# Changes to a minibinder against cytochrome b5

The target was cytochrome b5 from leotiomyceta, possibly a single domain of the protein.

Target sequence: MTSPRHFTPAEIARHSTSSDLWIIIDGDVYDLSTFTAEHPGGPKVLLGVAGKDATKMFHKFHRDSVLRRYRERFWVGTVEWGEEGRRKSRGRFSFRALLKR

Starting binder sequence: GLSEEEREELEEELEEVEEDHGILVLFYGMALFDRREVEAELREAEEEGDEEAVEEAREEREEVLGEMQAQVAYLELMIEVIEELEEELAQ

Predicted starting complex, target first:
């Protein structure tokens, strides 16, 4: 309905409460606030992921068709990547490496 | 014993797995809503006798169920990894 919005990572990080929860997938921002109260694990379990980049986990389990459905329902805009987007943590745990032991 | 460097590496690994675990818990909860909606769409299509809509809803249902099965398996593995990391860090 309104024009697409662009958000900096700092702006997105402010949406990190049980009633105001956003996440990032593929540079798109999704407002999942309506799910926090109804999520089977309760709103507290989700506070740790508010504002986080869920791209890796999303693509591990979902096809593009799921993303299109989520876009229609929850999308609020895109991430305005600056140098922060390129400074994401590196050397993080490789789930696959641990499984291969 | 763990060296100081080994402890720091394990703590970083635990933090990463815990973050990923939380994200997947979120997605699993969303998948439960998706399953419920797709099953309702399937029932509607069946009542209307719309065979093309029935086939589409069945395919979507199978896709959601497959995703949920993969998510559950991975959540179980993450819990084992978290427990192993916590045990290592306790000593």
């Amino acid at each position: 309905m309104t024009s697409p919005r662009h958000f900096t990572p700092a702006e997105i990080a402010r949406h990190s409460t049980s009633s105001d929860l956003w996440i990032i997938i593929d540079g798109d921002v999704y407002d999942l606030s309506t799910f926090t109260a109804e999520h089977p694990g309760g709103p507290k379990v989700l506070l740790g992921v508010a504002g986080k980049d869920a791209t890796k986990m999303f693509h591990k389990f979902h096809r593009d068709s799921v993303l299109r459905r989520y876009r229609e329902r929850f999308w609020v805009g895109t991430v305005e990547w600056g140098e922060e987007g390129r400074r994401k943590s590196r050397g993080r745990f490789s789930f696959r490496a641990l499984l291969k032991r | 014993g763990l060296s100081e460097e080994e402890r720091e590496e394990l703590e970083e690994e635990l933090e990463e797995v815990e973050e990923d675990h939380g994200i997947l818990v979120l997605f699993y909860g969303m998948a439960l809503f998706d399953r419920r909606e797709v099953e309702a769409e399937l029932r509607e299509a069946e009542e209307e006798g719309d065979e093309e809509a029935v086939e589409e809803a069945r395919e979507e249902r199978e896709e959601v169920l497959g995703e949920m099965q993969a998510q559950v398996a991975y959540l179980e593995l993450m819990i084992e990894v978290i427990e192993e990391l916590e045990e290592e860090l306790a000593q």

Every structure and binding outcome described here was predicted by computation, and none was measured.

## Glu16→Gln

Glu16, in the binder's first helix, lay against target Arg92. Replacing it with glutamine was computed to be neutral, and the starting design remained the best design so far.

Gln16 only grazed target Arg90, Gly91 and Phe93, while binder Val17 picked up a contact with target Phe95. Glutamine keeps the size of glutamate without its charge, so the charge here probably contributed little.

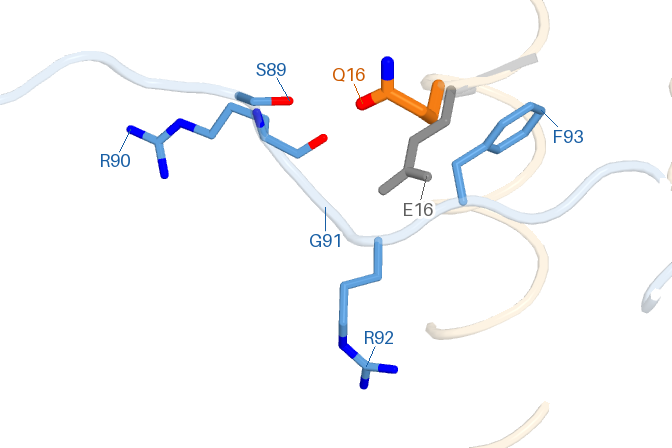
Glu16→Gln is shown with target Ser89, Arg90, Gly91, Arg92 and Phe93, with the old side chain gray, the new one orange and target residues blue. Only one of the repeated predictions is pictured each time, with dashes for its possible hydrogen bonds; some don't hold up in repeat predictions, and the text doesn't count them.

## Phe33→Leu

Binder Phe33, also in the first helix, rested on target Phe35 and Glu38. The change to leucine was computed to make no real difference and was not kept.

Leu33 touched the same residues, suggesting that an aromatic ring was unnecessary. Elsewhere, binder Tyr74 reached target Leu99, and binder Glu37 lost its salt bridge to target Arg73.

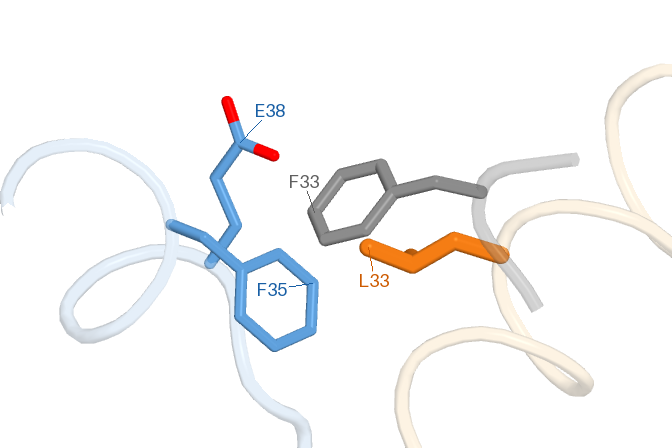
Phe33→Leu is shown beside target Phe35 and Glu38.

## Glu60→Asp

In the binder's second helix, Glu60 formed a salt bridge with target Arg69. Shortening it to aspartate was computed to be neither favorable nor unfavorable, so glutamate stayed.

Asp60 made no lasting contact with the target. Binder Phe27 and Val81 also lost touch with target His62 and Leu98, respectively, while binder Glu19 gained a salt bridge to target Lys52. The original ion pair may have been worth little, as is common near solvent, or the new one may have offset its loss.

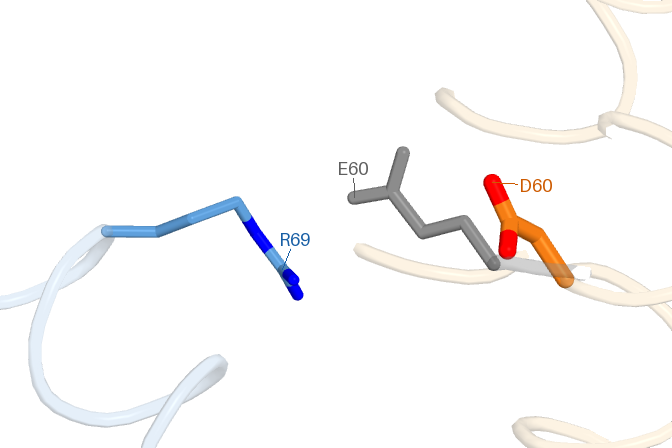
Glu60→Asp is shown with target Arg69.

## Leu26→Ile

Leu26, in the binder's first helix, sat against the hydrophobic target residues Ile23, Leu32 and Leu46. Its isomer isoleucine was computed to be about as favorable and was not adopted.

Ile26 kept target Leu32 and Leu46, and met Leu21 and Val49 in place of Ile23. Binder Met30 moved from target Tyr70 to Val66, binder Tyr28 reached target His39, and binder Glu19 paired with target Lys52. Lost were the salt bridge from binder Asp20 to target Lys56 and the backbone hydrogen bond from binder Val25 to target His39. The patch apparently accepted a different shape of the same volume.

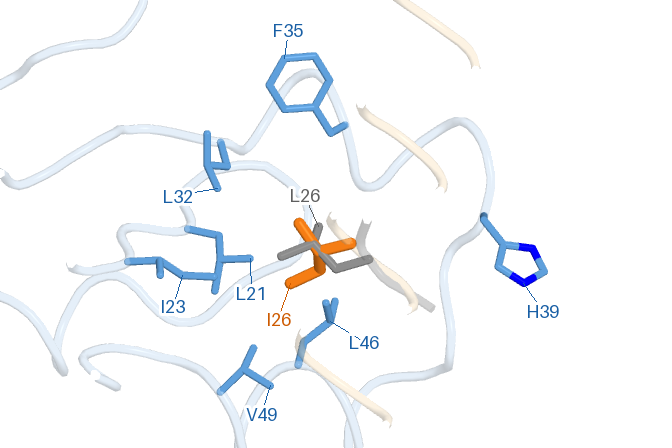
Leu26→Ile is shown among target Leu21, Ile23, Leu32, Phe35, His39, Leu46 and Val49.

## Leu26→Val

In this mutant, binder Leu26 and its packing against target Ile23, Leu32 and Leu46 were exchanged for valine. The change was computed to be unfavorable, and leucine was retained.

No reliable bound arrangement emerged, so new contacts could not be assigned. Valine branches at the same carbon as the tolerated isoleucine but is one carbon smaller, which points to insufficient filling of the patch as the likely cause.

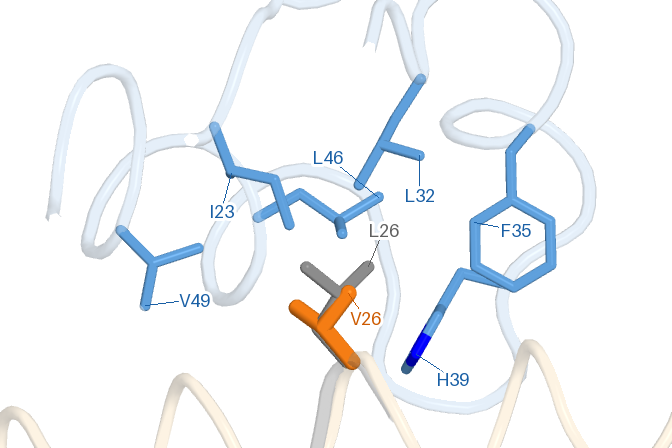
Leu26→Val is shown with target Ile23, Leu32, Phe35, His39, Leu46 and Val49.

## Gly29→Trp

Gly29, in the binder's first helix, made only glancing contact with target His39 and Pro40. Introducing tryptophan was computed to be neutral, leaving the best design so far unchanged.

The indole ring lay against target Phe35, His39 and Leu46. However, binder Asp20 lost its salt bridge to target Lys56, binder Val25 its hydrogen bond to target His39, and binder Phe27 its contact with target Ile23. The added packing may simply have been canceled by these losses.

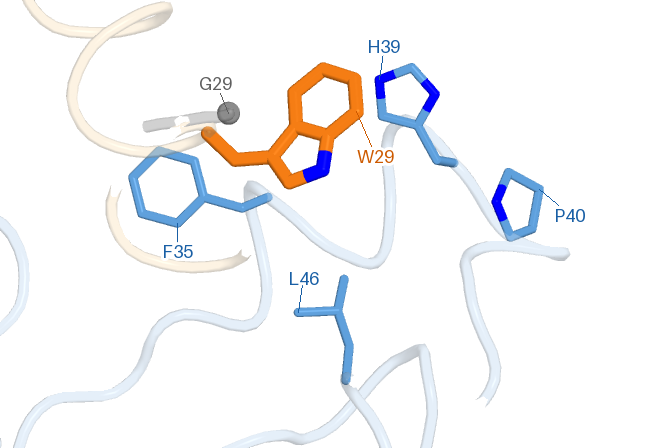
Gly29→Trp is shown with target Phe35, His39, Pro40 and Leu46.

## Phe33→Arg

Binder Phe33, which leaned on target Phe35 and Glu38, was changed to arginine. The mutant was computed to be on a par with the best design so far and was set aside.

Arg33 still touched target Phe35 and formed a salt bridge with Glu38. Binder Val17 switched from target Phe93 to Phe95, and binder Phe27 left target Ile25. Phenylalanine, leucine and arginine all offer nonpolar carbons to lay against a ring, which may be all this position required.

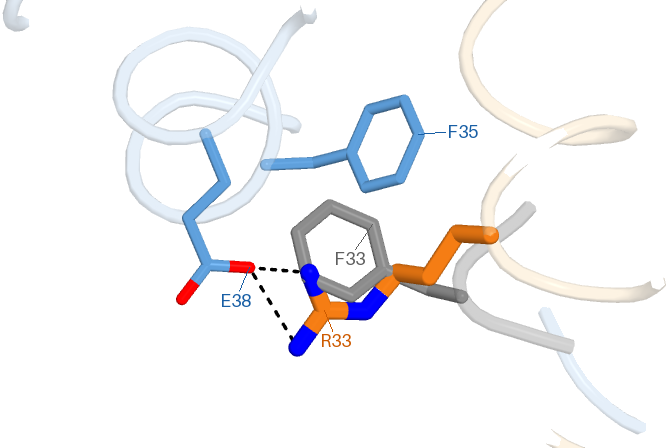
Phe33→Arg is shown beside target Phe35 and Glu38.

## Val25→Thr

Val25, in the binder's first helix, made a backbone hydrogen bond to target His39. For threonine, the effect was computed to be negligible, and the change was not kept.

Thr25 rested on target His39 and Val45. Binder Asp20 and Tyr28 gained contacts with target Phe93 and Pro40, respectively, and binder Arg36 paired with target Glu38. Threonine closely matches valine in shape, which probably explains the tolerance.

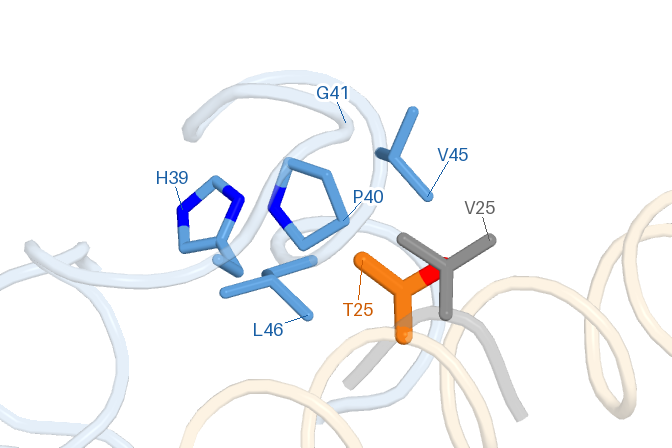
Val25→Thr is shown with target His39, Pro40, Gly41, Val45 and Leu46.

## Glu16→Asp

Binder Glu16, the neighbor of target Arg92, was shortened to aspartate. This was computed to be neutral, so the starting design stood.

Asp16 lay against target Arg90 and formed a salt bridge with it. Since neither removing the charge nor repositioning it mattered, this position seemed to add little to predicted binding.

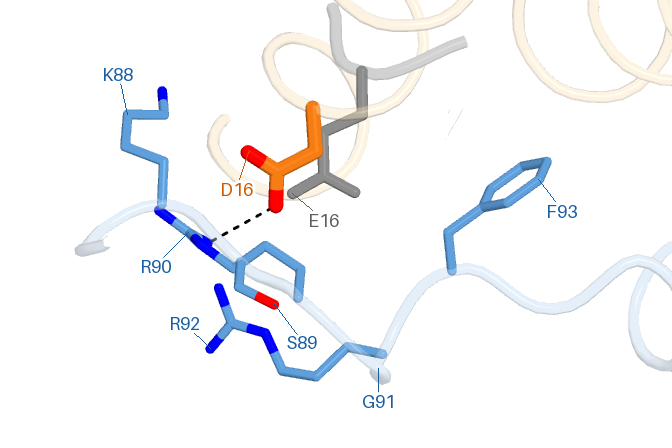
Glu16→Asp is shown with target Lys88, Ser89, Arg90, Gly91, Arg92 and Phe93.

## Tyr74→Ile

Tyr74, in the binder's second helix, spread across target Met57, Lys60, Phe61 and Phe95. Isoleucine in its place was computed to be unfavorable and was discarded.

The mutant could not be placed on the target with confidence. A short, branched side chain probably could not cover the same surface, and it offered no polar group to compensate.

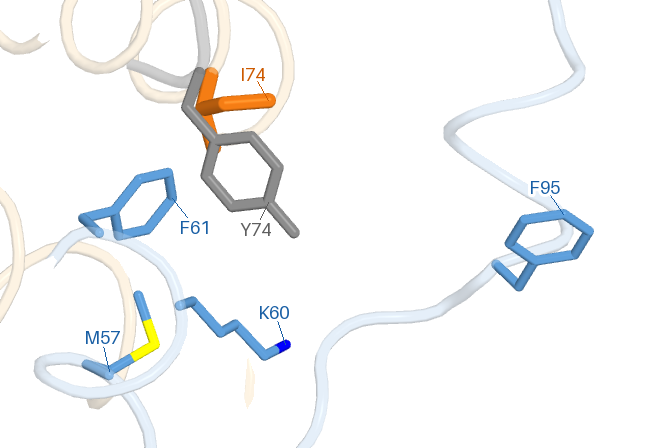
Tyr74→Ile is shown with target Met57, Lys60, Phe61 and Phe95.

## Tyr74→Glu

Glutamate replaced the ring of binder Tyr74, which had covered target Met57, Lys60, Phe61 and Phe95. The change was computed to be roughly neutral, and tyrosine stayed.

Glu74 still touched target Phe61 and formed a salt bridge with Lys60, while binder Val81 lost contact with target Leu98. The charge pairing plausibly made up for the missing ring.

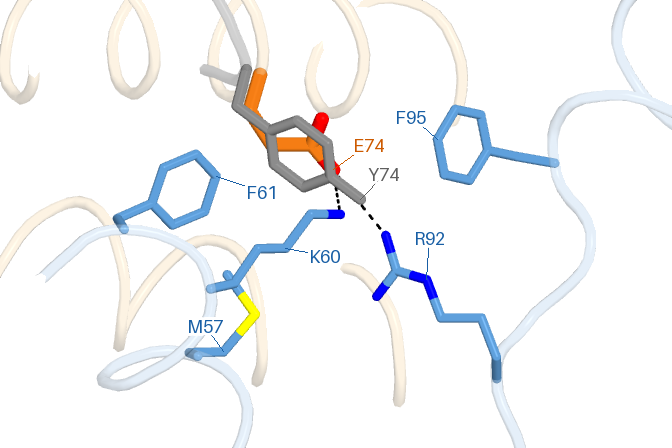
Tyr74→Glu is shown with target Met57, Lys60, Phe61, Arg92 and Phe95.

## Tyr74→Met

Binder Tyr74, with its contacts to target Met57, Lys60, Phe61 and Phe95, was changed to methionine. This mutant was computed to be less favorable than the best design so far and was dropped.

Its position on the target was uncertain. Methionine is long and flexible but has neither a flat ring nor a negative charge, so hydrophobicity alone appeared insufficient here.

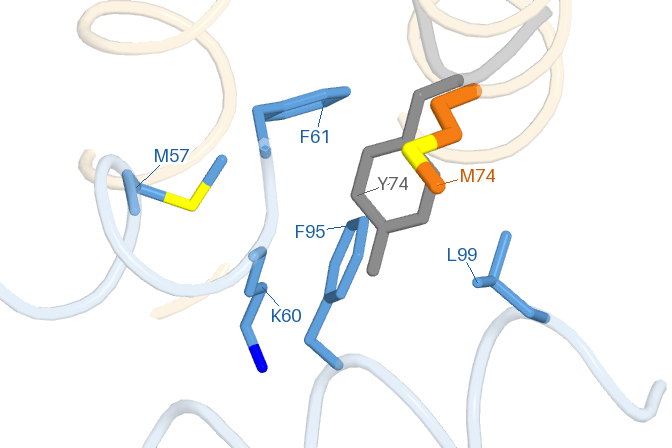
Tyr74→Met is shown with target Met57, Lys60, Phe61, Phe95 and Leu99.

## Met30→Arg

Met30, in the binder's first helix, nestled against target Leu32, Phe35 and Tyr70. Arginine at this position was computed to be strongly unfavorable, and methionine was retained.

The prediction gave no dependable complex. A likely explanation is that the change forced a charged group into hydrophobic surroundings, where shedding its water is costly. Nearby target Arg69 and Arg73 may have added repulsion.

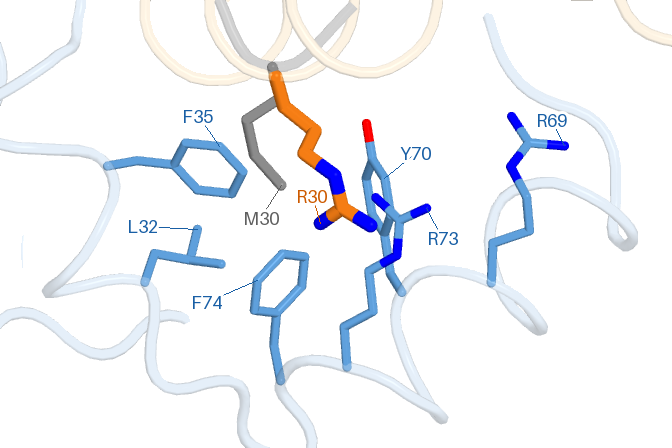
Met30→Arg, overlaid on the earlier design's bound position, is shown with target Leu32, Phe35, Arg69, Tyr70, Arg73 and Phe74.

## Val81→Arg

Val81, in the binder's second helix, touched Phe93, Phe95 and Leu98 near the target's C-terminus. The change to arginine was computed to be favorable. This mutant became the best design so far, and Arg81 was carried forward.

Arg81 had no persistent contact with the target. The binder shifted, its Arg36 formed a salt bridge with target Glu38, and its Val17 left target Phe93. These contacts do not clearly explain the gain, although they suggest that holding the target's C-terminal segment was unnecessary.

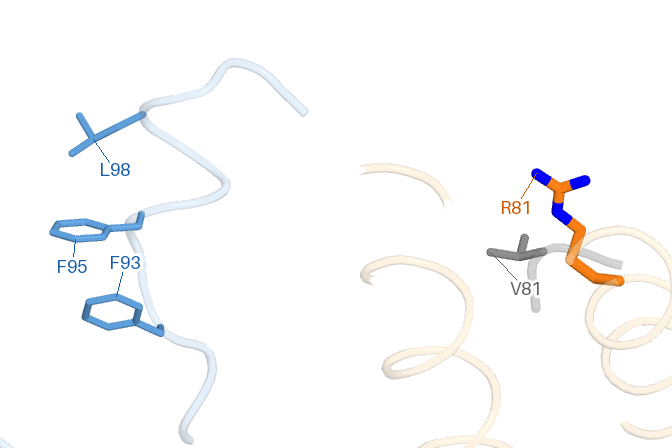
Val81→Arg is shown with target Phe93, Phe95 and Leu98.

## Leu24→Phe

Leu24, in the binder's first helix, fitted against target Met57 and Phe61. In the design carrying Arg81, enlarging it to phenylalanine was computed to be highly unfavorable, so leucine stayed.

No trustworthy binding arrangement was found. Both side chains are hydrophobic, so the problem was probably one of shape, with the rigid ring too bulky for the space leucine had occupied.

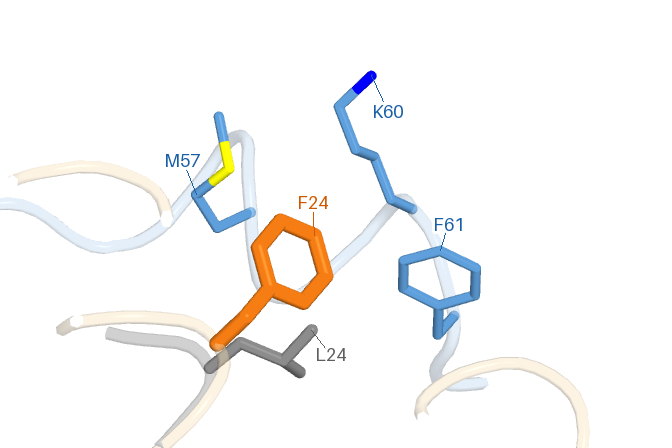
Leu24→Phe is shown with target Met57, Lys60 and Phe61.

## Tyr74→Gln

In the best design so far, binder Tyr74 lay on target Met57, Lys60 and Phe61. Changing it to glutamine was computed to be unfavorable, and the mutant was not kept.

Gln74 touched only target Phe61, and binder Ala70 lost its contact with that ring. Glutamine resembles glutamate but cannot form a salt bridge with target Lys60. Although glutamate was tried before Arg81 was introduced, the comparison suggests that giving up the tyrosine ring was tolerable only with a compensating charge.

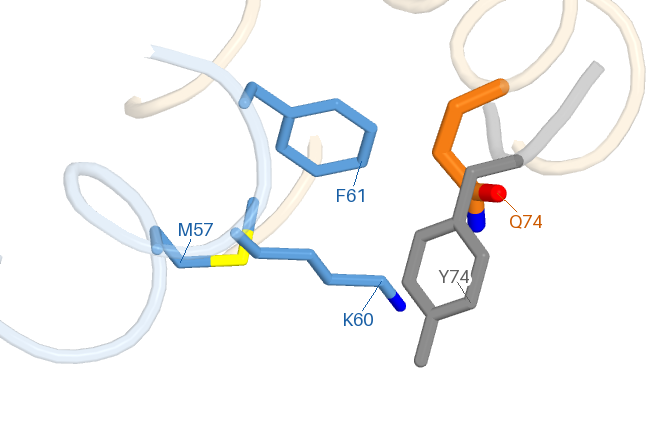
Tyr74→Gln is shown with target Met57, Lys60 and Phe61.

## Phe27→Met

Phe27, in the binder's first helix, reached target Ile25, Ala54, Met57, Phe58 and His62. Methionine was computed to be unfavorable here, leaving the best design so far in place.

Met27 kept only target Met57 and Phe58. The binder shifted, separating its Leu32 from target Pro40 and its Tyr74 from target Met57. The broad ring probably filled this site and steadied the binder in a way that a slender, flexible chain could not.

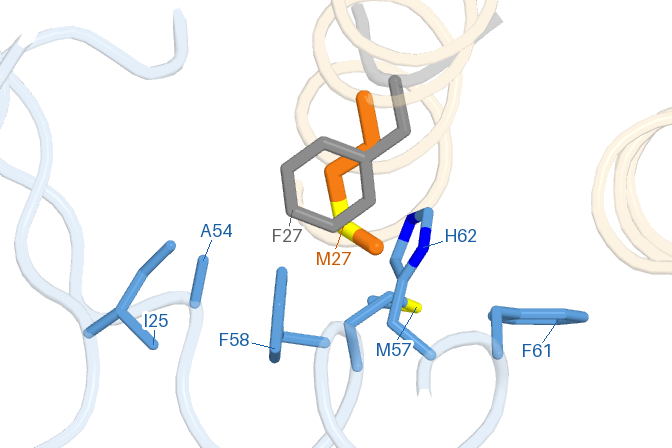
Phe27→Met is shown among target Ile25, Ala54, Met57, Phe58, Phe61 and His62.

## Glu67→Tyr

Glu67, in the binder's second helix, only brushed target Phe61, His62 and Val66. Replacing it with tyrosine was computed to be strongly favorable, and this mutant became the best design so far.

Tyr67 settled against target Phe61 and His62, although binder Asp34 lost its salt bridge to target Arg69. The gain probably came from replacing a poorly engaged charge beside a largely nonpolar surface with a ring that could pack against the target's own rings.

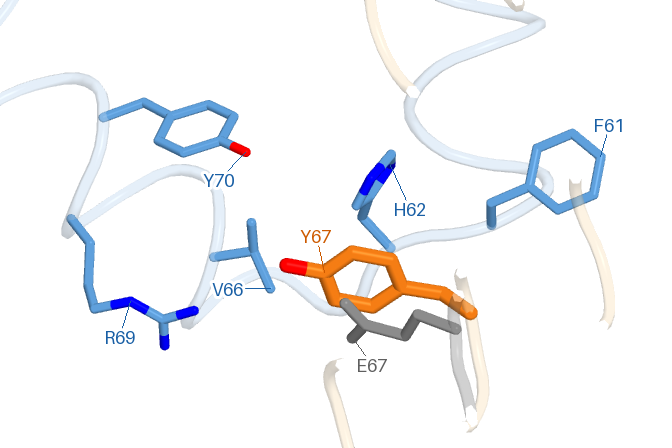
Glu67→Tyr is shown with target Phe61, His62, Val66, Arg69 and Tyr70.

## The design with Val81→Arg + Glu67→Tyr

The best design overall carried Val81→Arg + Glu67→Tyr. It was computed to be far more favorable than the starting design, and its interface was predicted with confidence.

Final binder sequence: GLSEEEREELEEELEEVEEDHGILVLFYGMALFDRREVEAELREAEEEGDEEAVEEAREEREEVLGYMQAQVAYLELMIERIEELEEELAQ

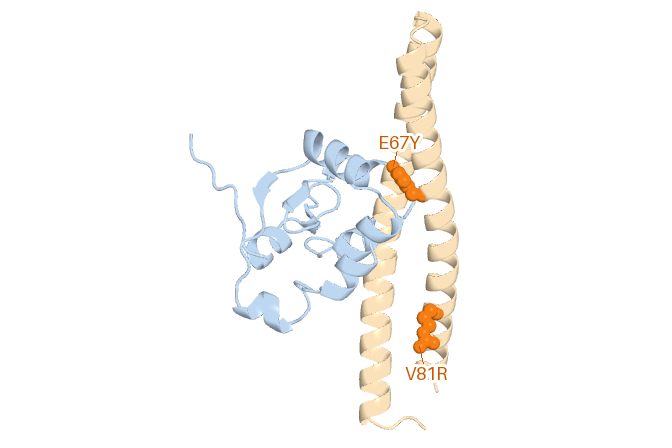
The whole final complex is shown with the target pale blue, the binder pale orange and the side chains that differ from the start as orange spheres.

## What the predictions favored against this target

The predictions favored a closely fitted hydrophobic core on the binder's first helix. Position 24 suited leucine against target Met57 and Phe61, and position 26 suited leucine or isoleucine against target Leu32 and Leu46. Position 27 favored phenylalanine against target Ala54, Met57, Phe58 and His62, and position 30 suited methionine against target Leu32, Phe35 and Tyr70.

On the second helix, they favored aromatic rings around target Phe61, with tyrosine at binder positions 67 and 74. Glutamate, paired with target Lys60, was the only tolerated alternative tried at 74. Arginine was preferred to valine at binder position 81, despite making no steady contact.

Binder positions 16, 25, 29, 33 and 60 accepted the changes tried. In the final model, binder Glu19, Asp20, Glu37 and Glu60 paired with target Lys52, Lys56, Arg73 and Arg69, respectively, but individual salt bridges often came and went with little predicted effect. The changes to avoid were those that appeared to disturb the core or its aromatic cover: a bulky ring at binder position 24, a smaller side chain at 26, a positive charge at 30, and the loss of the ring at 27 or, without a compensating salt bridge, at 74.